# Shaping a nanobody around a proline in a Halorussus Lrp/AsnC protein

A proline stands in a short loop of the target, an Lrp/AsnC ligand binding domain-containing protein from Halorussus. Its rigid ring offers a nonpolar surface close to an aspartate, an arginine and a helix with two consecutive glycines.

Target sequence, possibly one domain of the protein: MVRAYTAIITGAGASEGVTAALRDVPGVTEAHVVAGDFDVIAEIEAETVRDLQKVVTGGIHALEDVGTTRTYIQMD

Starting nanobody (VHH): QLQLVESGGGLVQAGGSMRLSCAASGTIVNLVMGWHRQAPGKQRELVAKIDLLSTEIDDSVKGRFTISRDNTKNTVYLQMNSLKVEDTAVYYCAAKRPSSPDYQYWGQGTQVTVSS

The two are predicted to dock like this:
């Protein structure tokens, strides 16, 4: 089991909508609107790093109003 | 509004193979896609399902059927090998959101007939 956190920049005014949609993406365990340089943070769990990549590049980026993402794989 | 169109069905001899295709009118990447079948006089049953991360095959066809998909073509496949007469049914492609308890989008179905 591998865990990661993806920070997401959304379209203007879209952070709540993207957060709700993220909860229906396979592999996303949590999603929250945040303050700072990014608008949303998602927590992702998968069996392998390859599966995490599918969640980010396939699942998350398939959503409307998802812009730049940065993914941080949990090492501990 | 998602439309699903099955193809590839027909008549096949027992022991033979057949591949079904399901073309979707929109993105399927975050959907659960399933193949269901309904034999005459029986209830519709899930045969196989696939989502972004996983697949599941019903025990009655495990080892003989394989489900796959191509997200860039919005297409799901069911490869059926070692076909038996009891596999004769109308096969339906269906889709749902992961959070939904029920499949919301259905194709019209394609007939598979396995003769002895």
């Amino acid at each position: 089991m591998v865990r990661a956190y993806t920070a997401i920049i959304t379209g203007a005014g879209a952070s709540e909508g993207v957060t709700a949609a993220l909860r229906d993406v396979p592999g996303v365990t949590e999603a929250h609107v945040v303050a700072g340089d990014f608008d949303v943070i998602a927590e992702i769990e998968a069996e392998t790093v390859r599966d995490l990549q599918k969640v980010v590049t396939g699942g998350i980026h398939a959503l409307e109003d998802v812009g730049t993402t940065r993914t941080y794989i949990q090492m501990d | 509004q998602l439309q699903l169109v099955e193809s590839g069905g027909g008549l096949v001899q027992a022991g033979g193979s057949m591949r079904l295709s399901c073309a979707a009118s929109g993105t399927i990447v975050n959907l659960v896609m399933g193949w269901h079948r309904q034999a005459p006089g029986k209830q519709r049953e899930l045969v196989a399902k696939i989502d972004l991360l996983s697949t599941e095959i019903d025990d009655s066809v495990k080892g003989r059927f394989t489900i796959s998909r191509d997200n860039t073509k919005n297409t799901v496949y069911l490869q059926m090998n070692s076909l038996k007469v009891e596999d004769t049914a109308v096969y339906y492609c269906a889709a749902k959101r992961p959070s939904s308890p029920d499949y919301q989008y259905w194709g019209q179905g394609t007939q598979v007939t396995v003769s002895s």

Residues are numbered sequentially along each chain, not by an antibody scheme. All structures and binding outcomes described here were predicted by computer, not measured.

In the starting model, all three of the nanobody's binding loops met that proline, target P26. In CDR1, binder N30 touched it while V29 rested on target G58. In CDR2, binder L52 and L53 lay against both the proline and the nearby helix. In CDR3, binder P98 reached the proline and, along with R97 and S99, contacted target D24. A script chose the mutations, and each round applied them to the best design so far.

## Round 1: L53I

L53I, in CDR2, gave a predicted gain. The leucine had packed against target P26, D51 and V55, whereas the isoleucine met only D51 and V55. Isoleucine is similarly nonpolar but branches nearer the backbone, so it may have fitted the helix better, although the contacts alone did not explain the gain. L53I was carried forward.

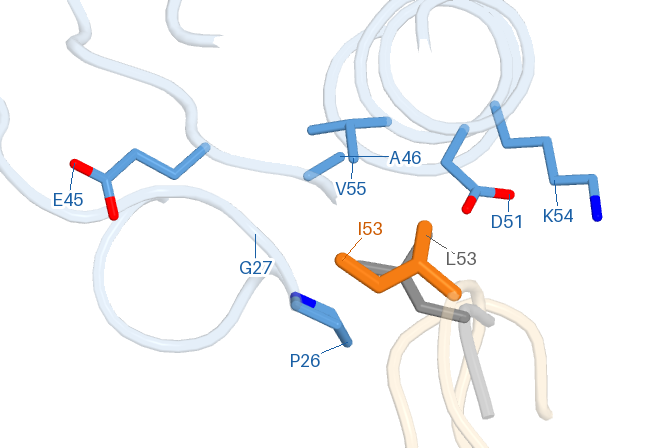
L53I near target P26, D51 and V55, with the old side chain in gray, the new one in orange and target residues in blue. The close-ups each come from a single predicted structure, whose polar contacts are dashed; the text counts only contacts that most of the models share.

## Round 2: N30L+R97L

With N30L+R97L, the modelled interaction became much weaker. Binder N30 had nestled against target V25, P26 and G59 and hydrogen-bonded to the G59 backbone, while binder R97 had formed a salt bridge with target D24. A leucine side chain can make neither polar interaction. The variant could not be placed reliably on the target, and both mutations were dropped.

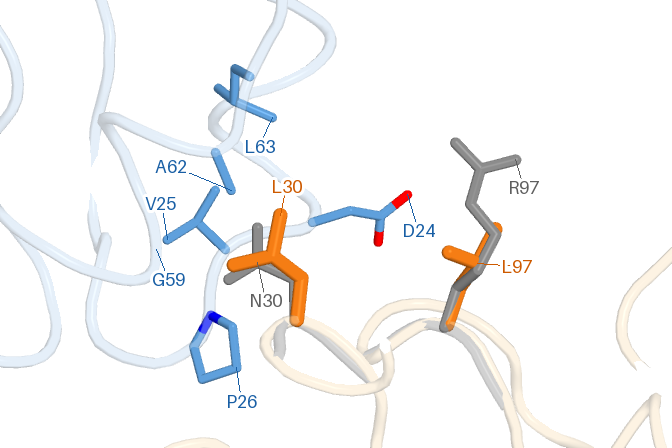
N30L+R97L overlaid on the earlier pose, near target D24, P26 and G59.

## Round 3: N30H+P98K

Pairing N30H in CDR1 with P98K in CDR3 produced a large predicted loss. The histidine kept the hydrogen bond to target G59, but left P26 and reached A62 and L63. The lysine also gave up target P26, while gaining hydrogen bonds to the backbone of R23, V25 and V28. New contacts thus did not guarantee a better design. Poorer packing around the target proline was one possible cause, and the pair was discarded.

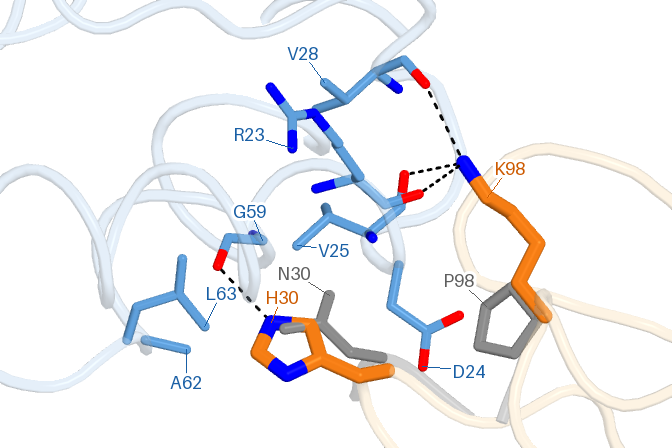
N30H+P98K with target R23, V25, V28, G59 and A62.

## Round 4: V29R+N30V

The adjacent CDR1 mutations V29R+N30V sharply weakened the modelled interaction. A long, charged arginine replaced the small valine on target G58, and the new valine at binder position 30 lacked the amide that had bonded to target G59. Either could have disturbed the close approach to the helix, but there was no trustworthy complex to inspect. Neither was kept.

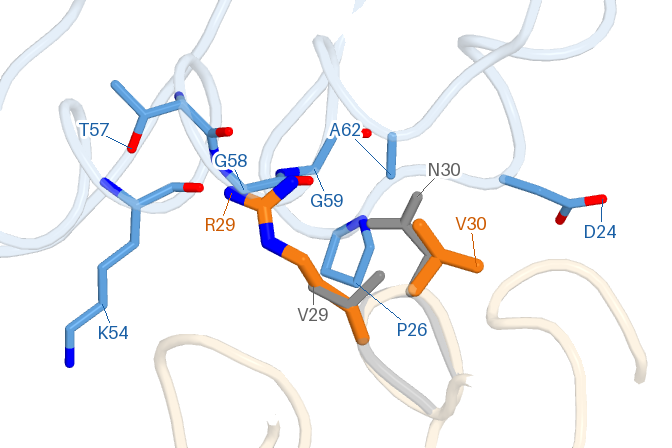
V29R+N30V superimposed on the earlier pose, beside target P26, G58 and G59.

## Round 5: P98A+S99W

In CDR3, P98A+S99W led to a large predicted loss. The alanine still touched target P26 but no longer D24. The tryptophan leaned on target R23, and the hydrogen bonds that binder S99 had made to D24 disappeared. Both positions had let go of the aspartate, which plausibly explained the result. The best design so far still carried only L53I.

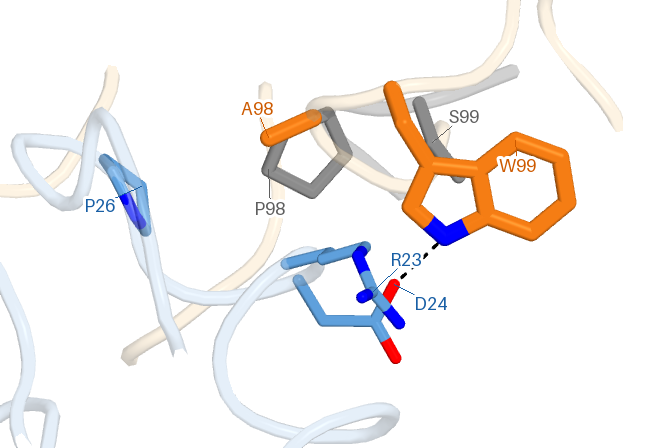
P98A+S99W beside target R23, D24 and P26.

## Round 6: D51V+L52F

D51V+L52F, in the binder's CDR2, made the modelled interaction far weaker. Binder D51, a different residue from target D51, had rested on target P26, and binder L52 had contacted target P26 and K54. Removing a charge or adding a bulky ring may have spoiled that fit, though no dependable placement emerged to show how. The pair was set aside.

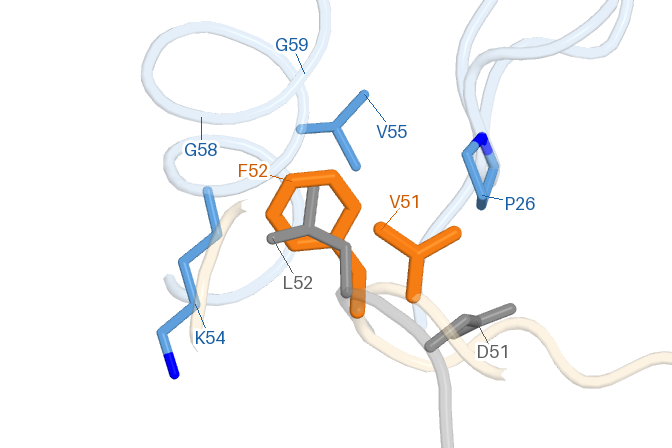
Binder mutations D51V+L52F near target P26, K54 and V55.

## Round 7: V29S+L52T

V29S+L52T brought a heavy predicted loss and was not retained. Binder V29 had supplied nonpolar contact with target G58, and L52 had done so with target P26 and K54. Smaller side chains bearing hydroxyl groups would cover less surface and cost more to withdraw from water. That explanation remained an inference, since the variant's position on the target was uncertain.

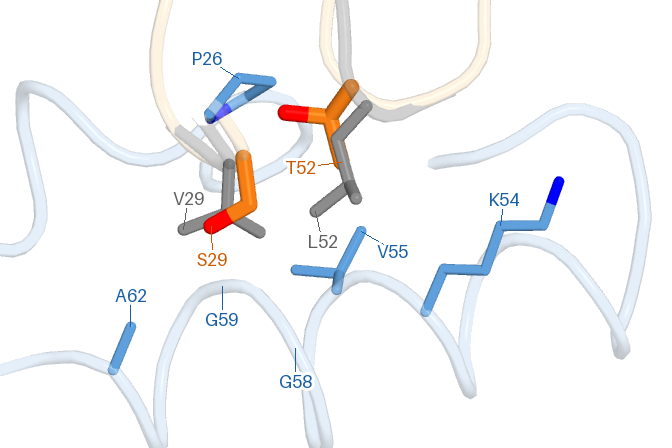
V29S+L52T laid over the earlier pose, with target P26, K54 and G58.

## Round 8: N30D+R97M

After N30D+R97M, the modelled interaction was much weaker. Aspartate has nearly the shape of asparagine, but when charged it cannot donate a hydrogen bond to a backbone carbonyl such as that of target G59. Methionine, in turn, could not replace binder R97's salt bridge to target D24. No reliable complex was predicted, and both mutations were rejected.

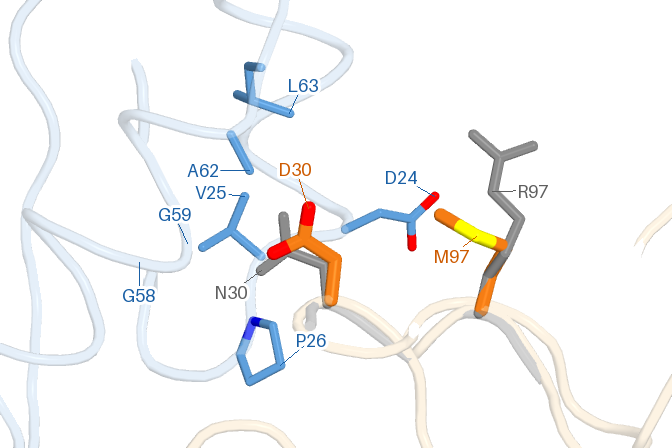
N30D+R97M on the earlier pose, near target D24, V25 and G59.

## Round 9: N30M

N30M alone caused a large predicted loss. Methionine is longer than asparagine and has no amide to offer the target G59 backbone, and the nanobody no longer had a well-defined placement. As a single mutation, it showed that a change at binder position 30 was enough to upset the modelled interface. The asparagine stayed.

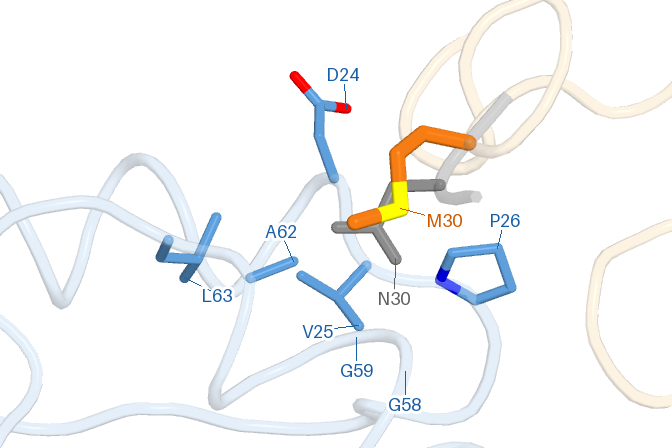
N30M among target V25, P26, G59 and L63.

## Round 10: P98K+S99R

With P98K+S99R in CDR3, the modelled interaction got stronger. Where the binder's proline had only packed against target D24 and P26, the lysine lay along D24 and V25 and hydrogen-bonded to the backbone of R23, V25 and V28. Its flexible chain ends in an ammonium group, a good partner for exposed carbonyls. The new arginine lost the serine's side-chain hydrogen bond but kept the backbone one to target D24, and it packed against D24 and R23 despite the latter's like charge.

The lysine had made the same contacts in round 3, which cast suspicion on N30H for that loss, although P98K was not tested alone in either round. Both mutations joined L53I in the best design so far.

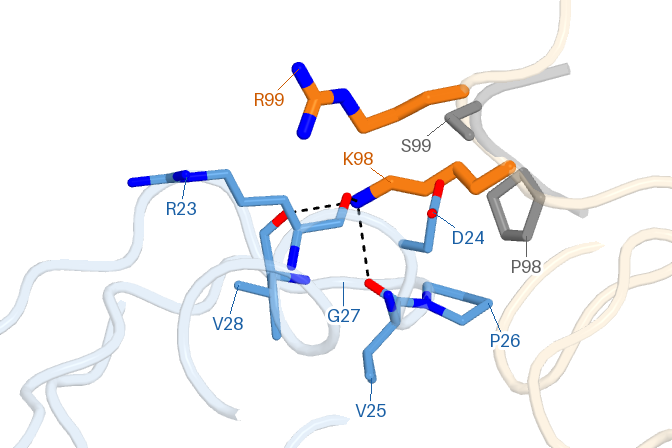
P98K+S99R with target R23, D24, V25 and V28.

## Round 11: D51S+R97F

Combining D51S in the binder's CDR2 with R97F in CDR3 gave a large predicted loss. Binder D51 had touched target P26, while R97 by now lay against target D24 without a salt bridge. Serine may have been too small, or the phenyl ring awkward beside the target aspartate. Without a credible model of the complex, the cause stayed open, and neither mutation went forward.

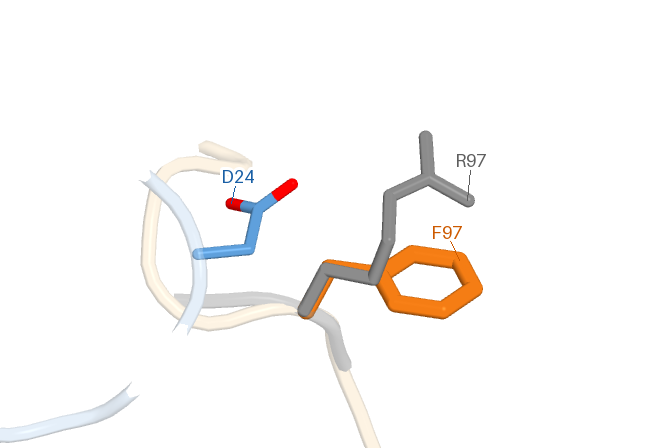
R97F overlaid on the earlier pose, beside target D24.

## Round 12: N30V+I53Y

N30V+I53Y greatly weakened the modelled interaction and was discarded. Valine again removed the amide that bonded to target G59. Tyrosine put a large ring in place of binder I53, which in the best design so far touched target P26 as well as D51 and V55. The new contacts could not be established, and given the sensitivity of position 30, the result said little about tyrosine itself.

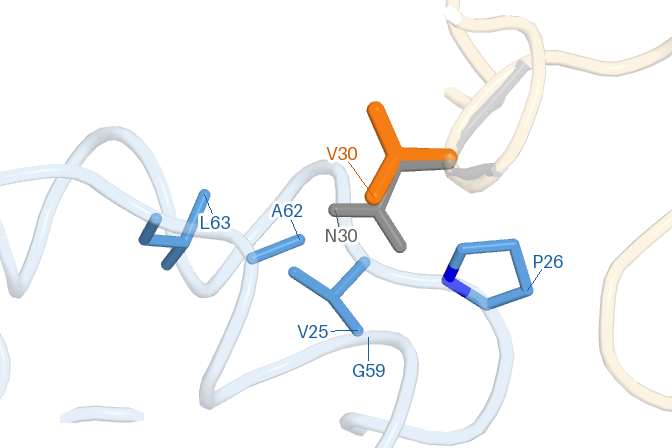
N30V placed on the earlier pose, near target V25, P26 and G59.

## Round 13: V29I+R97L

V29I+R97L yielded a predicted gain. Binder V29 had by this stage only grazed target G58 and A62, and the slightly larger isoleucine settled against G58. Glycine leaves the helix backbone exposed, so an extra carbon may have helped close a gap. In CDR3, leucine packed against target D24 as the arginine had, suggesting that position 97 needed no charge with K98 and R99 alongside.

The gain could not be assigned to either mutation alone. Both were carried forward with L53I, P98K and S99R.

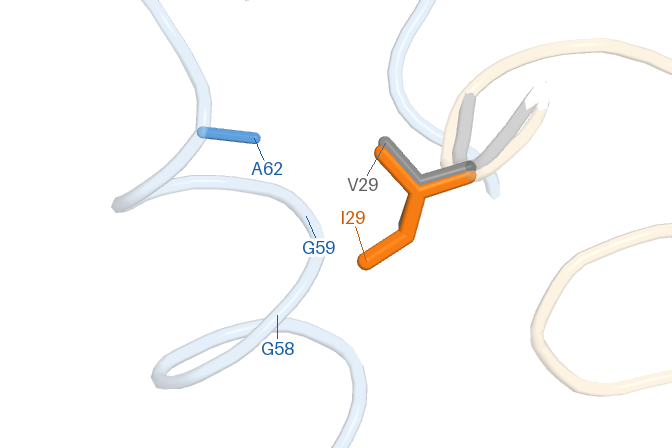
V29I next to target G58, G59 and A62.

## Round 14: N30L

N30L on its own left the modelled interaction far weaker. Leucine roughly matches asparagine in size and branching but cannot reproduce its hydrogen bond to target G59, and no convincing bound arrangement was found. Since R97L had just been accepted as part of a pair, N30L looked the likelier cause of the loss in round 2, though the surrounding sequence had changed. Binder N30 was retained.

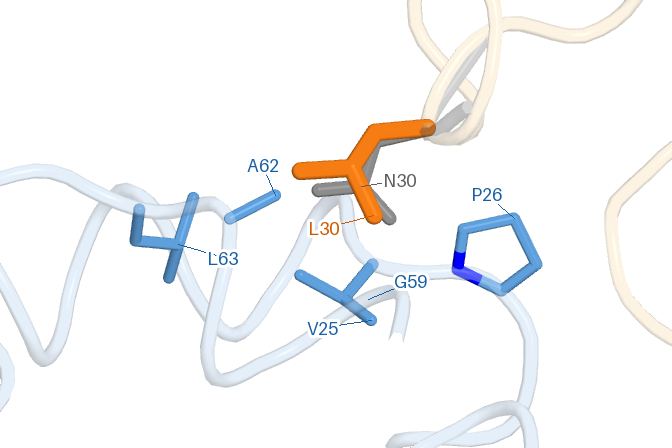
N30L superimposed on the earlier pose, with target V25, P26 and G59.

## Round 15: D51M+R99N

The binder mutations D51M+R99N resulted in a steep predicted loss. In the best design so far, R99 had a salt bridge to target D24 in addition to its packing and backbone hydrogen bond, and a short, neutral asparagine could not supply that charge. Methionine meanwhile replaced the binder aspartate beside target P26. The variant's placement was too uncertain to interpret, and the pair was dropped.

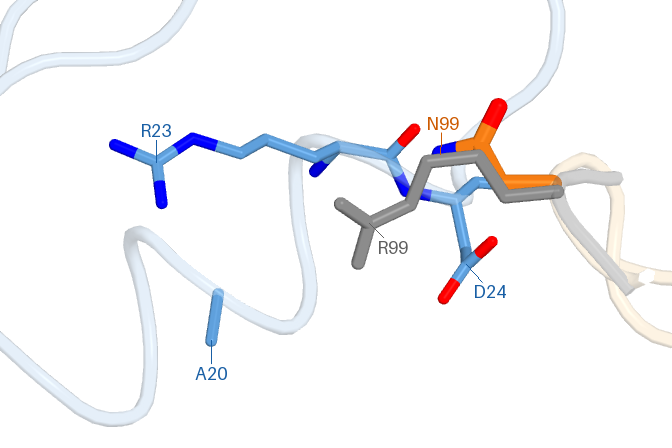
R99N on the earlier pose, near target A20, R23 and D24.

## Round 16: N30H+R99Y

With N30H+R99Y, the modelled interaction weakened greatly. Histidine brought a ring to the spot where binder N30 fitted among target V25, P26 and G59, and tyrosine removed the charge that paired with target D24. Either could have contributed. Unlike the histidine variant of round 3, this one had no reliable position on the target, and it was not kept.

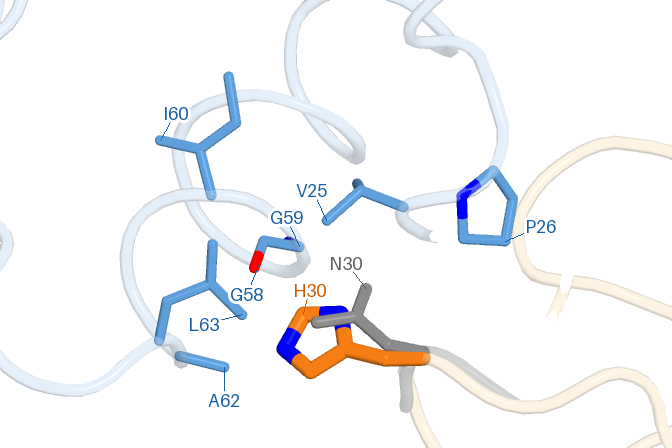
N30H laid over the earlier pose, beside target P26, G59 and A62.

## Round 17: K98Y

K98Y, in CDR3, gave a predicted loss, though a milder one than in the previous round. The tyrosine packed against target D24 and P26 but made none of the lysine's hydrogen bonds to the backbone of R23, V25 and V28. The neighbouring binder R99 also lost its salt bridge to target D24. Lysine therefore seemed both to grip the target backbone and to help position its neighbour, and it stayed.

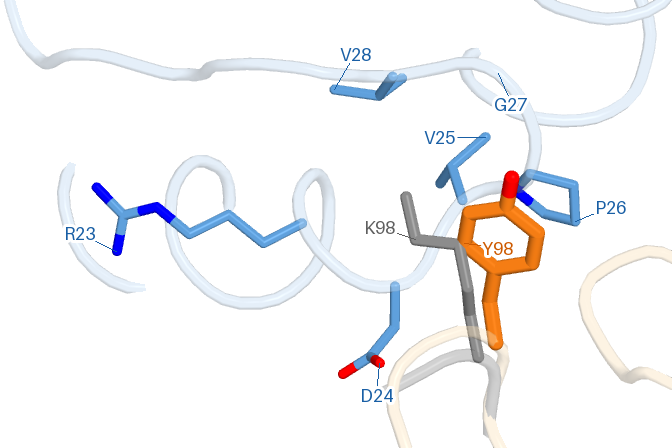
K98Y with target R23, D24, V25, P26 and V28.

## Round 18: N30W

Introducing N30W made the modelled interaction much weaker. Tryptophan can donate a hydrogen bond, but its double ring was probably unable to do so from asparagine's place between target P26 and G59. The prediction offered no dependable complex to confirm this, and the mutation was rejected.

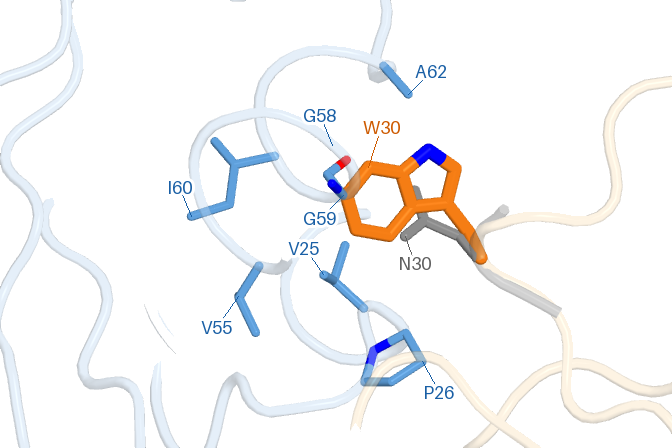
N30W overlaid on the earlier pose, among target V25, P26, V55 and G59.

## Round 19: N30L+I53L

N30L+I53L produced a large predicted loss. It removed the binder amide that bonded to target G59 and undid round 1's change beside target D51 and V55, leaving the nanobody without a clear placement. N30L alone had been enough for such a loss, so any added cost of I53L could not be seen. Neither was adopted.

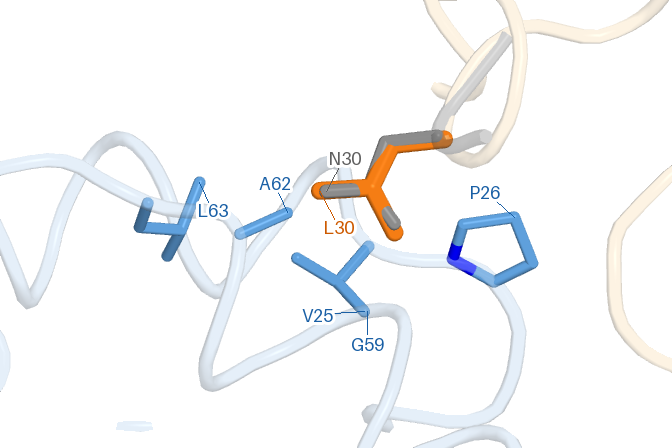
N30L set on the earlier pose, near target P26, G59 and L63.

## The resulting design

The best design overall came from round 13 and carried V29I+L53I+R97L+P98K+S99R. It showed a large predicted gain over the starting nanobody, and its interface was modelled with confidence.

Final sequence: QLQLVESGGGLVQAGGSMRLSCAASGTIINLVMGWHRQAPGKQRELVAKIDLISTEIDDSVKGRFTISRDNTKNTVYLQMNSLKVEDTAVYYCAAKLKRSPDYQYWGQGTQVTVSS

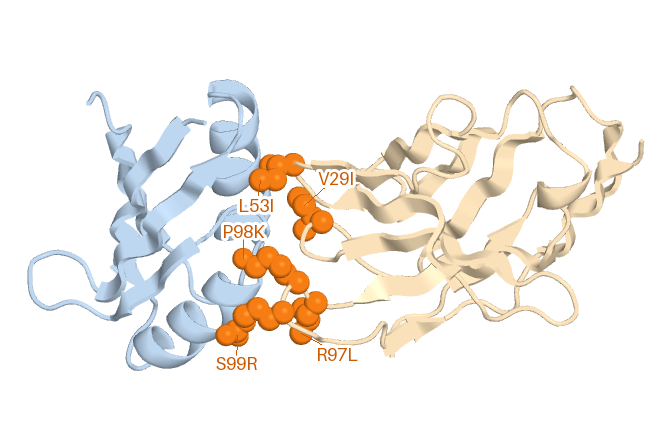
The whole final complex, with the target in pale blue, the binder in pale orange and the side chains that differ from the start as orange spheres.

## What this target wants from a binder

The predictions favored a compact polar side chain between the target's proline loop and its glycine-bearing helix. Binder N30 filled that role, touching target V25 and P26 while hydrogen-bonding to the G59 backbone. Methionine, leucine and tryptophan each caused a large predicted loss alone, as did histidine, valine and aspartate within pairs. Histidine kept the hydrogen bond in one losing variant, so shape probably mattered along with bonding.

Nearby, the models favored medium-sized aliphatic side chains: binder I29 on target G58, and binder L52 and I53 between target P26 and the helix. Binder D51 also touched the proline. Every variant that replaced binder D51 or L52 fared much worse, though each carried a second mutation.

In CDR3, the predictions favored long, positively charged side chains, with K98 bonding to the backbone of target R23, V25 and V28, and R99 pairing with target D24. With those present, leucine was acceptable at binder position 97. The changes to avoid, on this computed evidence, were replacing N30, trading the polar contacts at positions 98 and 99 for aromatic packing and, less certainly, disturbing binder D51 and L52 beside the target's proline.